The target is an HPF/RaiA family ribosome-associated protein from Neiella: MLIVLQSAGAPLTPSLEDYIRRRINFSLARFSNEVRKIKVRVSDTAGAGGSYVKRCLIKVSLKNNADVTIEDVQDKAVLAVDRAAHRAKKTLLRRLTQRRRKNRFQGSRFSHSAA

The starting binder is a nanobody (VHH), numbered sequentially along its chain rather than by an antibody scheme: DVQLVESGGGLVQAGGSLRVSCAASGRTSGLNLMGWFRQAPGKEREFVAAIRWGYGITYYADSVKGRFTISRDSAKNTVYLQMNSLKPEDTAVYYCAASDEIVLRIKDFPQLEYYWGQGTQVTVSS

Predicted complex (target, then binder):
Amino acid sequence: MLIVLQSAGAPLTPSLEDYIRRRINFSLARFSNEVRKIKVRVSDTAGAGGSYVKRCLIKVSLKNNADVTIEDVQDKAVLAVDRAAHRAKKTLLRRLTQRRRKNRFQGSRFSHSAA
Amino acid sequence: DVQLVESGGGLVQAGGSLRVSCAASGRTSGLNLMGWFRQAPGKEREFVAAIRWGYGITYYADSVKGRFTISRDSAKNTVYLQMNSLKPEDTAVYYCAASDEIVLRIKDFPQLEYYWGQGTQVTVSS
């Protein structure tokens, strides 16, 4: 499964890149036969009141379906990645396989990664 | 909107050394990766080496590991490929490549979107 990373603003640290790779594989590798490419873009944005926020954009390009795009904004990059990956998984499950929505164990593992 | 200018190719005897360079110009602020691919006659273009712009992490194909060294001059947006212990099987056109994308697995490097140089011939004679 092809995972492509980009940054806007500061370069991604090697530890964050490895985290993104592991988190995306954990959440989305089950869909690899339907996926052409996953692009993950992390960007820095100044928040209200001068606070610093992180945006994670995940674009999943599918072989025979419309792309899935998720954005999540958090005060920390790891949390933005976790939330975006979880939401991407839920959207892919709904679009590609409805029966997999009964498997709650996979959902709880994503919550563990966000902690 | 990125231009790549290569130099340093040529003819060298087996066991010899050669250094090729690639200077990037234009809209380079978004580049995350620069590197080299090569294509021998009748073969597919293959990954050789790459360097990450932010932290200088390097990647090498198994066929060149220990013999080739990629380096950079970030002030000039230039990468260098030092090729030592050259073998006839290293004969190829070497293409400079640059991307604003990153992958973490060497097998995925061909799948990135690249700006390409025009290529420089490296010929290793016996």

The site follows the target's N-terminus from Met1 and Leu2 along a strand (Ile3 to Ser7), through a loop (Gly9 to Thr13) and onto a helix bearing Pro14, Glu17 and Arg21. The binder's CDR3 lies along the strand, with Ile102 hydrogen-bonded to target Leu5, backbone to backbone. CDR2 meets the loop and helix. All structures and binding effects here are computed predictions, not measurements.

Each design changes the binder and is compared with the incumbent, the best design so far.

The first design is Asp100Glu + Glu101Gln, in CDR3. Asp100 grazes target Leu5 and Gln6, while Glu101 rests on Val4 and Gln6 and forms a salt bridge with Lys39. The pair appears neutral for predicted binding, and the starting sequence remains the incumbent. Glu100 only brushes Gln6, and Gln101 keeps just Val4. The lost salt bridge may be worth little, as is common for exposed ion pairs.

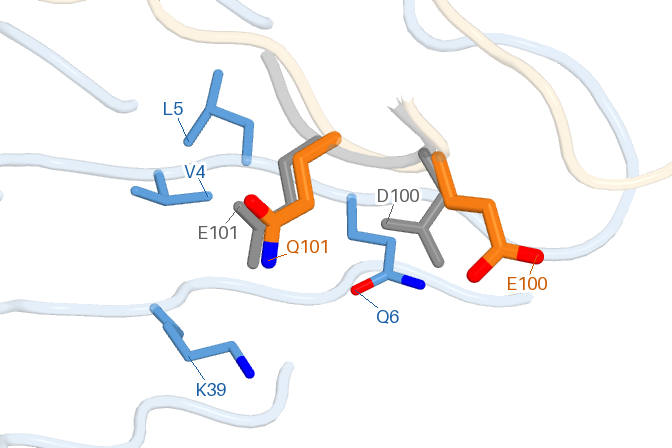
Glu101Gln and Asp100Glu near target Val4, Leu5, Gln6 and Lys39, with old side chains gray, new ones orange and target residues blue. The close-ups each come from a single predicted structure, whose polar contacts are dashed; the description keeps to bonds found in a majority of the models.

Tyr55Ile + Asp100Asn replaces a CDR2 ring lying against target Leu12, Thr13 and Pro14, along with the lightly engaged aspartate. The computed verdict is again neutral, and neither change is kept. Ile55 retains only Pro14, and Asn100 stays marginal. Binder Ile57 leaves Pro14 and Glu101 leaves Gln6, so some of this packing seems dispensable.

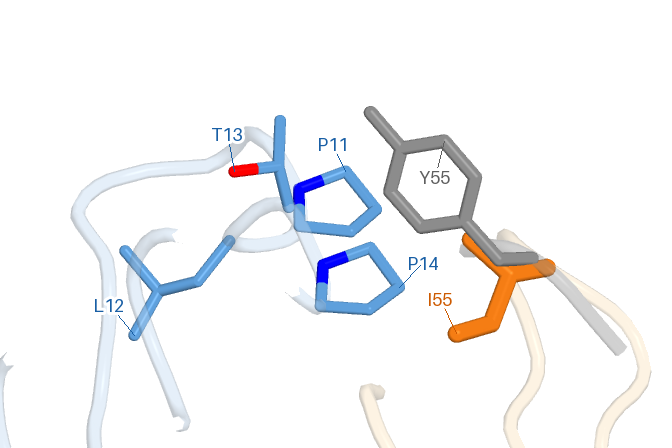
Tyr55Ile beside target Pro11, Leu12, Thr13 and Pro14.

In Arg52Ser + Gly54Ala, both in CDR2, the arginine has been forming a salt bridge with target Glu17 and the glycine skimming Pro11. Predicted binding is far weaker than the incumbent's, and the model finds no reliable placement for the binder. Serine has neither the charge nor the reach to replace arginine, a plausible cause, although the alanine's share is unknown.

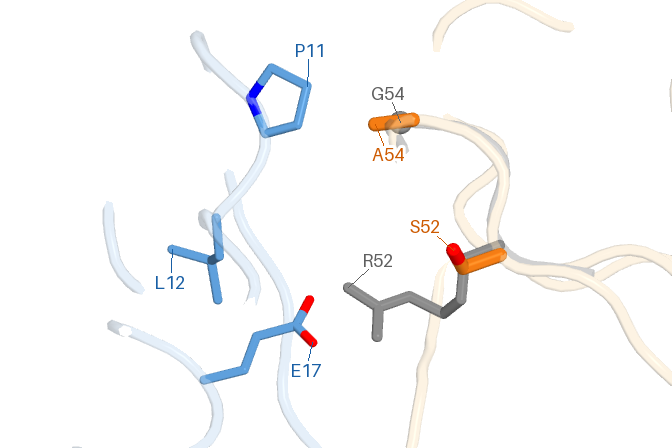
Arg52Ser and Gly54Ala with target Pro11, Leu12 and Glu17.

Gly54Arg + Leu104Tyr alters the same glycine and a CDR3 leucine that touches target Leu5, Glu17 and Arg21, between strand and helix. The changes seem to help modelled binding, and this design becomes the incumbent. Arg54 packs against Pro11, while Tyr104 keeps the leucine's partners and hydrogen-bonds to Glu17. Binder Tyr55 gains a hydrogen bond to the Leu12 backbone but leaves Thr13, and Ile57 leaves Pro14. Both larger side chains probably cover more of the target, and the credit cannot be divided.

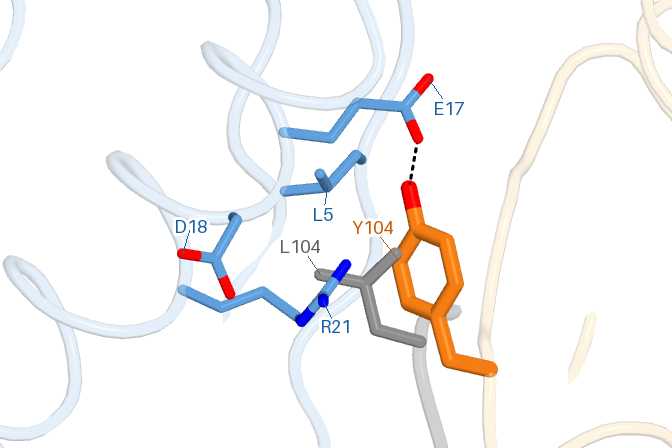
Leu104Tyr among target Leu5, Glu17, Asp18 and Arg21.

Arg54Ser + Leu112Lys changes the new arginine on target Pro11 and a CDR3 leucine on Val4. With these in place, the binder is predicted to underperform the incumbent by a wide margin, and no dependable complex emerges. Serine may be too short to cover the proline, and lysine brings a charge to a nonpolar contact. Either could be responsible.

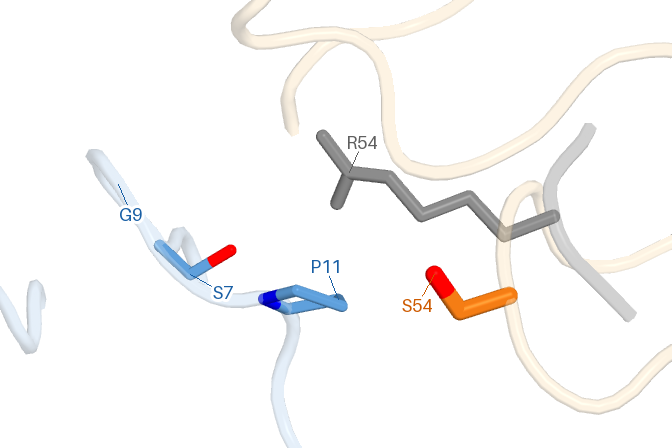
Arg54Ser near target Ser7, Gly9 and Pro11.

Val103Gly + Glu113Asp involves two CDR3 residues, the valine resting on target Val4 and the glutamate paired with Lys37. This combination weakens computed binding. Asp113 preserves the salt bridge, and binder Glu101 also reaches Lys37, but Gly103 merely brushes Arg21. Next door, Tyr104 loses its hold on Leu5 and Glu17. The likely explanation is that glycine removes packing and loosens the backbone that positions the ring.

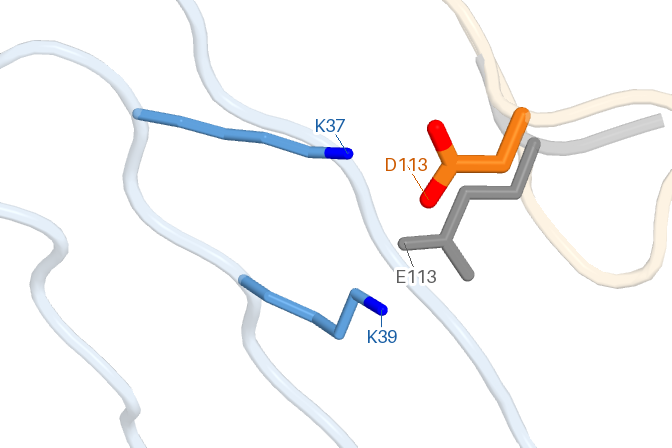
Glu113Asp with target Lys37 and Lys39.

Arg52Gly + Ile102Gly removes the side chain paired with target Glu17 and the one lying on Leu5. The changes appear to compromise predicted binding severely, leaving the binder's position uncertain. Glycine can still make backbone hydrogen bonds, but it offers no side-chain packing and may be too flexible to hold the strand pairing. Losing Arg52 could also suffice.

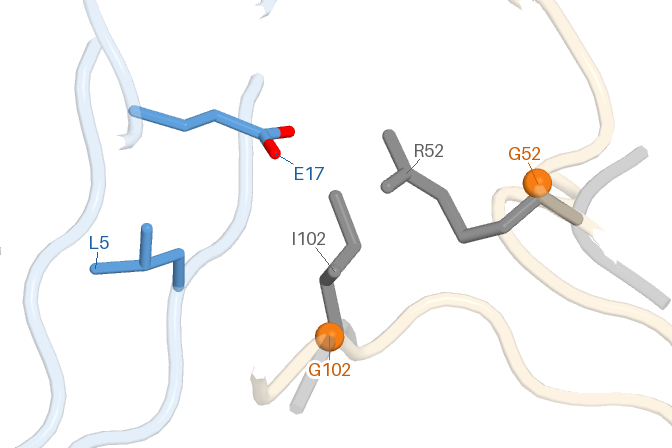
Ile102Gly and Arg52Gly with target Leu5 and Glu17.

Arg54Asp + Leu112Lys returns to the residues covering target Pro11 and Val4. The computed verdict is strongly unfavorable, again without a trustworthy binding mode. Both designs carrying Lys112 fare alike, which makes a charge beside Val4 suspect. Both also give up Arg54, however, so the two explanations remain entangled.

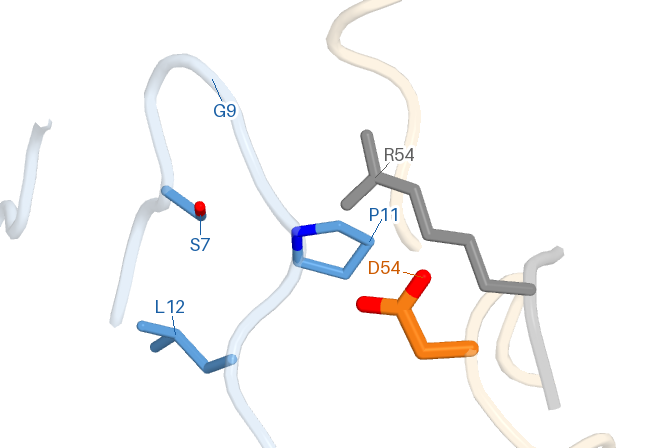
Arg54Asp near target Ser7, Gly9, Pro11 and Leu12.

In Asn32Arg + Tyr104Phe, a CDR1 asparagine that just reaches target Ser7 changes together with the tyrosine that contacts Leu5 and Arg21 and hydrogen-bonds to Glu17. Predicted binding is stronger than the incumbent's, and both changes are carried forward. Arg32 hydrogen-bonds to the backbone of Ser7 and Gly9 and to the Ser7 side chain, and lies against Pro11. Its length and several donors seem well suited to this loop. Phe104 gives up the hydrogen bond but adds Ile3 to its packing, and binder Ile102 now touches Glu17. The ring probably matters more than the hydroxyl, though Arg32 could be masking a cost.

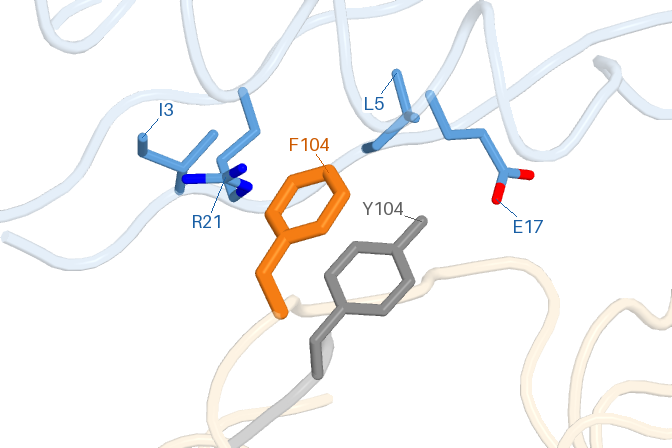
Tyr104Phe among target Ile3, Leu5, Glu17 and Arg21.

Arg52Ile + Asp100Glu replaces the partner of target Glu17 and an aspartate that now hydrogen-bonds to Gln6. The pair seems to hurt modelled binding badly, and no convincing complex is obtained. Since Glu100 was tolerated in the first design, suspicion falls on Ile52, whose nonpolar bulk cannot stand in for a salt bridge.

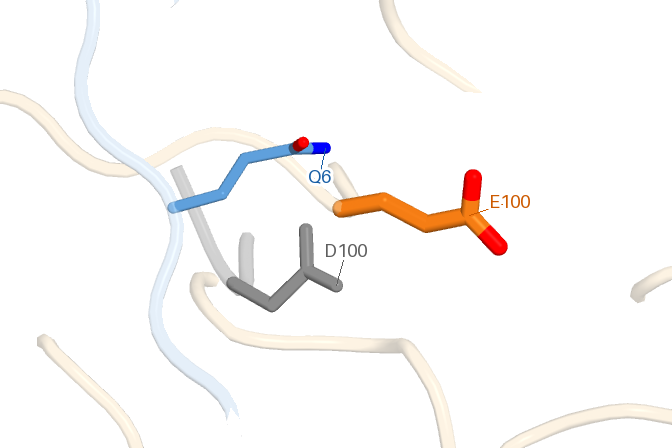
Asp100Glu beside target Gln6.

Asp100Glu + Phe109Leu couples the same change opposite target Gln6 with one at a CDR3 residue that has no lasting target contact. With these in place, the binder is predicted to outperform the incumbent and succeeds it. Glu100 keeps the hydrogen bond, Leu109 likewise makes no steady contact, and binder Glu101 slips off Gln6. The contacts do not explain the gain. The result does strengthen the case against Ile52 in the preceding design.

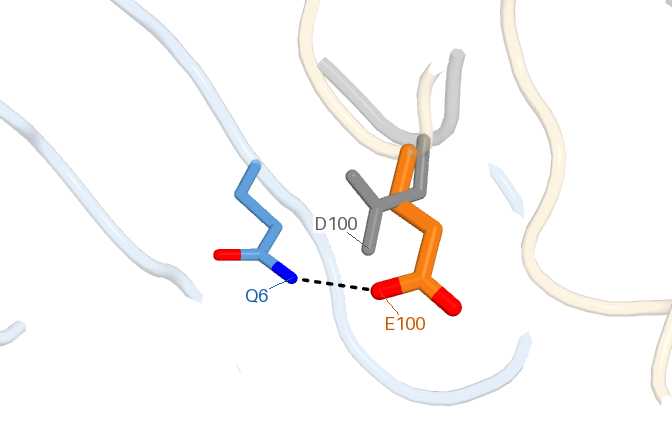
Asp100Glu with target Gln6.

Glu100Gln + Phe104Ser alters the hydrogen-bond partner of target Gln6 and the ring spanning Ile3, Leu5, Glu17 and Arg21. This greatly weakens computed binding. Gln100 maintains its hydrogen bond, whereas Ser104 reaches only Arg21. A small polar residue leaves the nonpolar side chains of the strand uncovered, which probably accounts for most of the loss.

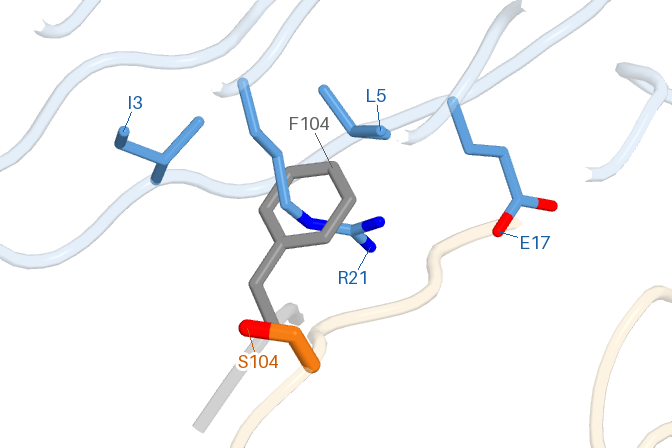
Phe104Ser among target Ile3, Leu5, Glu17 and Arg21.

Arg32Leu + Phe104Ser changes that ring again, along with the arginine engaging target Ser7, Gly9 and Pro11. Predicted binding appears to suffer heavily. Leu32 packs only against Gln6, and Ser104 only against Arg21. Binder Tyr55 and Glu100 lose their hydrogen bonds, and new packing of Tyr55 on Thr13 and Ile102 on Leu12 does not compensate. Leucine's side chain has no donors for the loop, but its cost cannot be separated from the serine's.

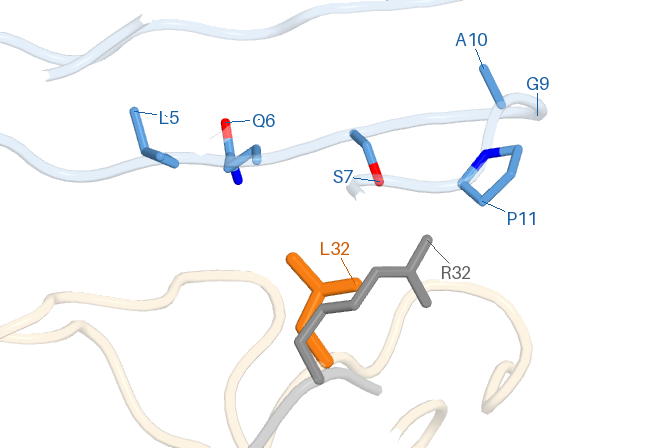
Arg32Leu near target Leu5, Gln6, Ser7, Gly9, Ala10 and Pro11.

Arg32Leu + Phe104Val replaces the same arginine at the target's loop and the same ring between strand and helix. The computed verdict is strongly unfavorable. Val104 touches Ile3, Leu5 and Arg21 but not Glu17, and Leu32 makes only glancing contacts. Binder Glu101 regains Gln6 and Glu113 pairs with Lys37, but Glu100 loses its hydrogen bond and Val103 leaves Val4. A small hydrophobic residue at 104 apparently cannot rescue a design that also lacks Arg32.

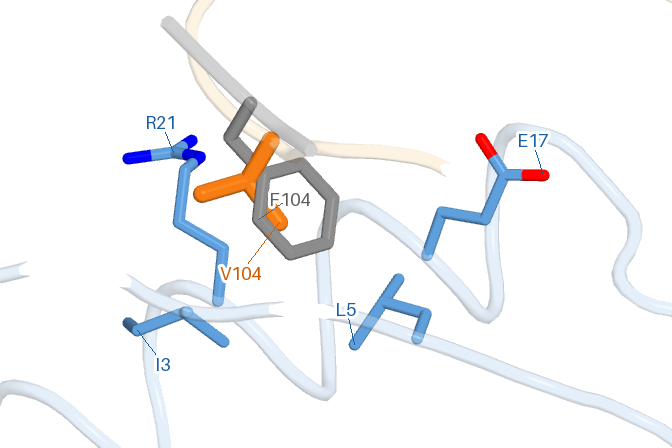
Phe104Val among target Ile3, Leu5, Glu17 and Arg21.

In Tyr55Phe + Asp108Ser, the tyrosine has been hydrogen-bonding to the backbone of target Leu12 and resting on Pro14, while the CDR3 aspartate lies against Leu2. Predicted binding is far weaker than the incumbent's, with no reliable arrangement of the two proteins. The missing hydroxyl could matter, but Ile55 was tolerated earlier, before that hydrogen bond formed. The change beside Leu2 is also a candidate.

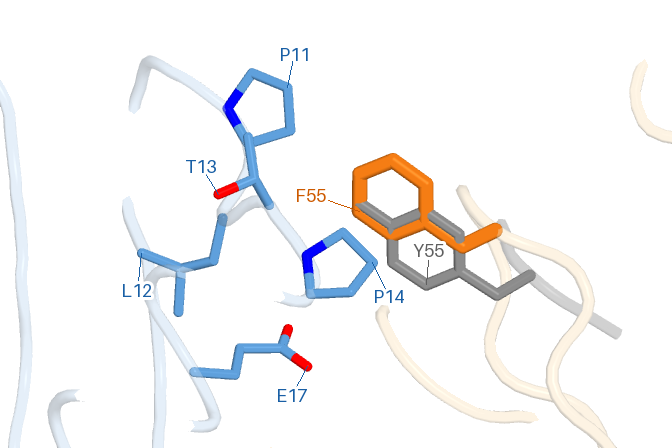
Tyr55Phe beside target Pro11, Leu12, Thr13, Pro14 and Glu17.

The best design overall carries Asn32Arg + Gly54Arg + Asp100Glu + Leu104Phe + Phe109Leu. It is predicted to bind far better than the starting nanobody, with a confidently modelled interface. Its sequence is: DVQLVESGGGLVQAGGSLRVSCAASGRTSGLRLMGWFRQAPGKEREFVAAIRWRYGITYYADSVKGRFTISRDSAKNTVYLQMNSLKPEDTAVYYCAASEEIVFRIKDLPQLEYYWGQGTQVTVSS

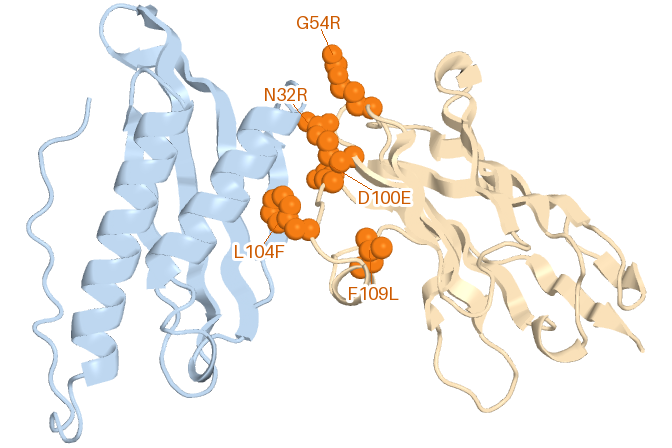
The final complex, with the target pale blue, the binder pale orange and side chains that differ from the start as orange spheres.

The predictions favor a binder that pairs with the target's first strand and grips the adjoining loop and helix. Along the strand, they favor nonpolar side chains in CDR3: Ile102 on target Leu5, and Val103 and Leu112 on Val4. Position 104 does best with an aromatic ring spanning Ile3, Leu5, Glu17 and Arg21. Binder Arg105, Asp108 and Gln111 cover target Met1 and Leu2.

At the loop and helix, the predictions favor arginines in three roles. Binder Arg32 donates hydrogen bonds to target Ser7 and Gly9, Arg54 covers Pro11, and Arg52 pairs with Glu17. Every design lacking Arg52 loses its reliable placement. Binder Tyr55, on Leu12 and Pro14, is worth retaining, while position 100 accepts several polar residues opposite Gln6 and the Glu101 salt bridge to Lys39 looks less important.

Because the changes came in pairs, these assignments are inferences. With that caution, the predictions argue against replacing Arg52 or Arg32, putting glycine at 102 or 103, shrinking 104 to serine or valine, shortening Arg54 while placing lysine at 112, and combining Phe55 with Ser108.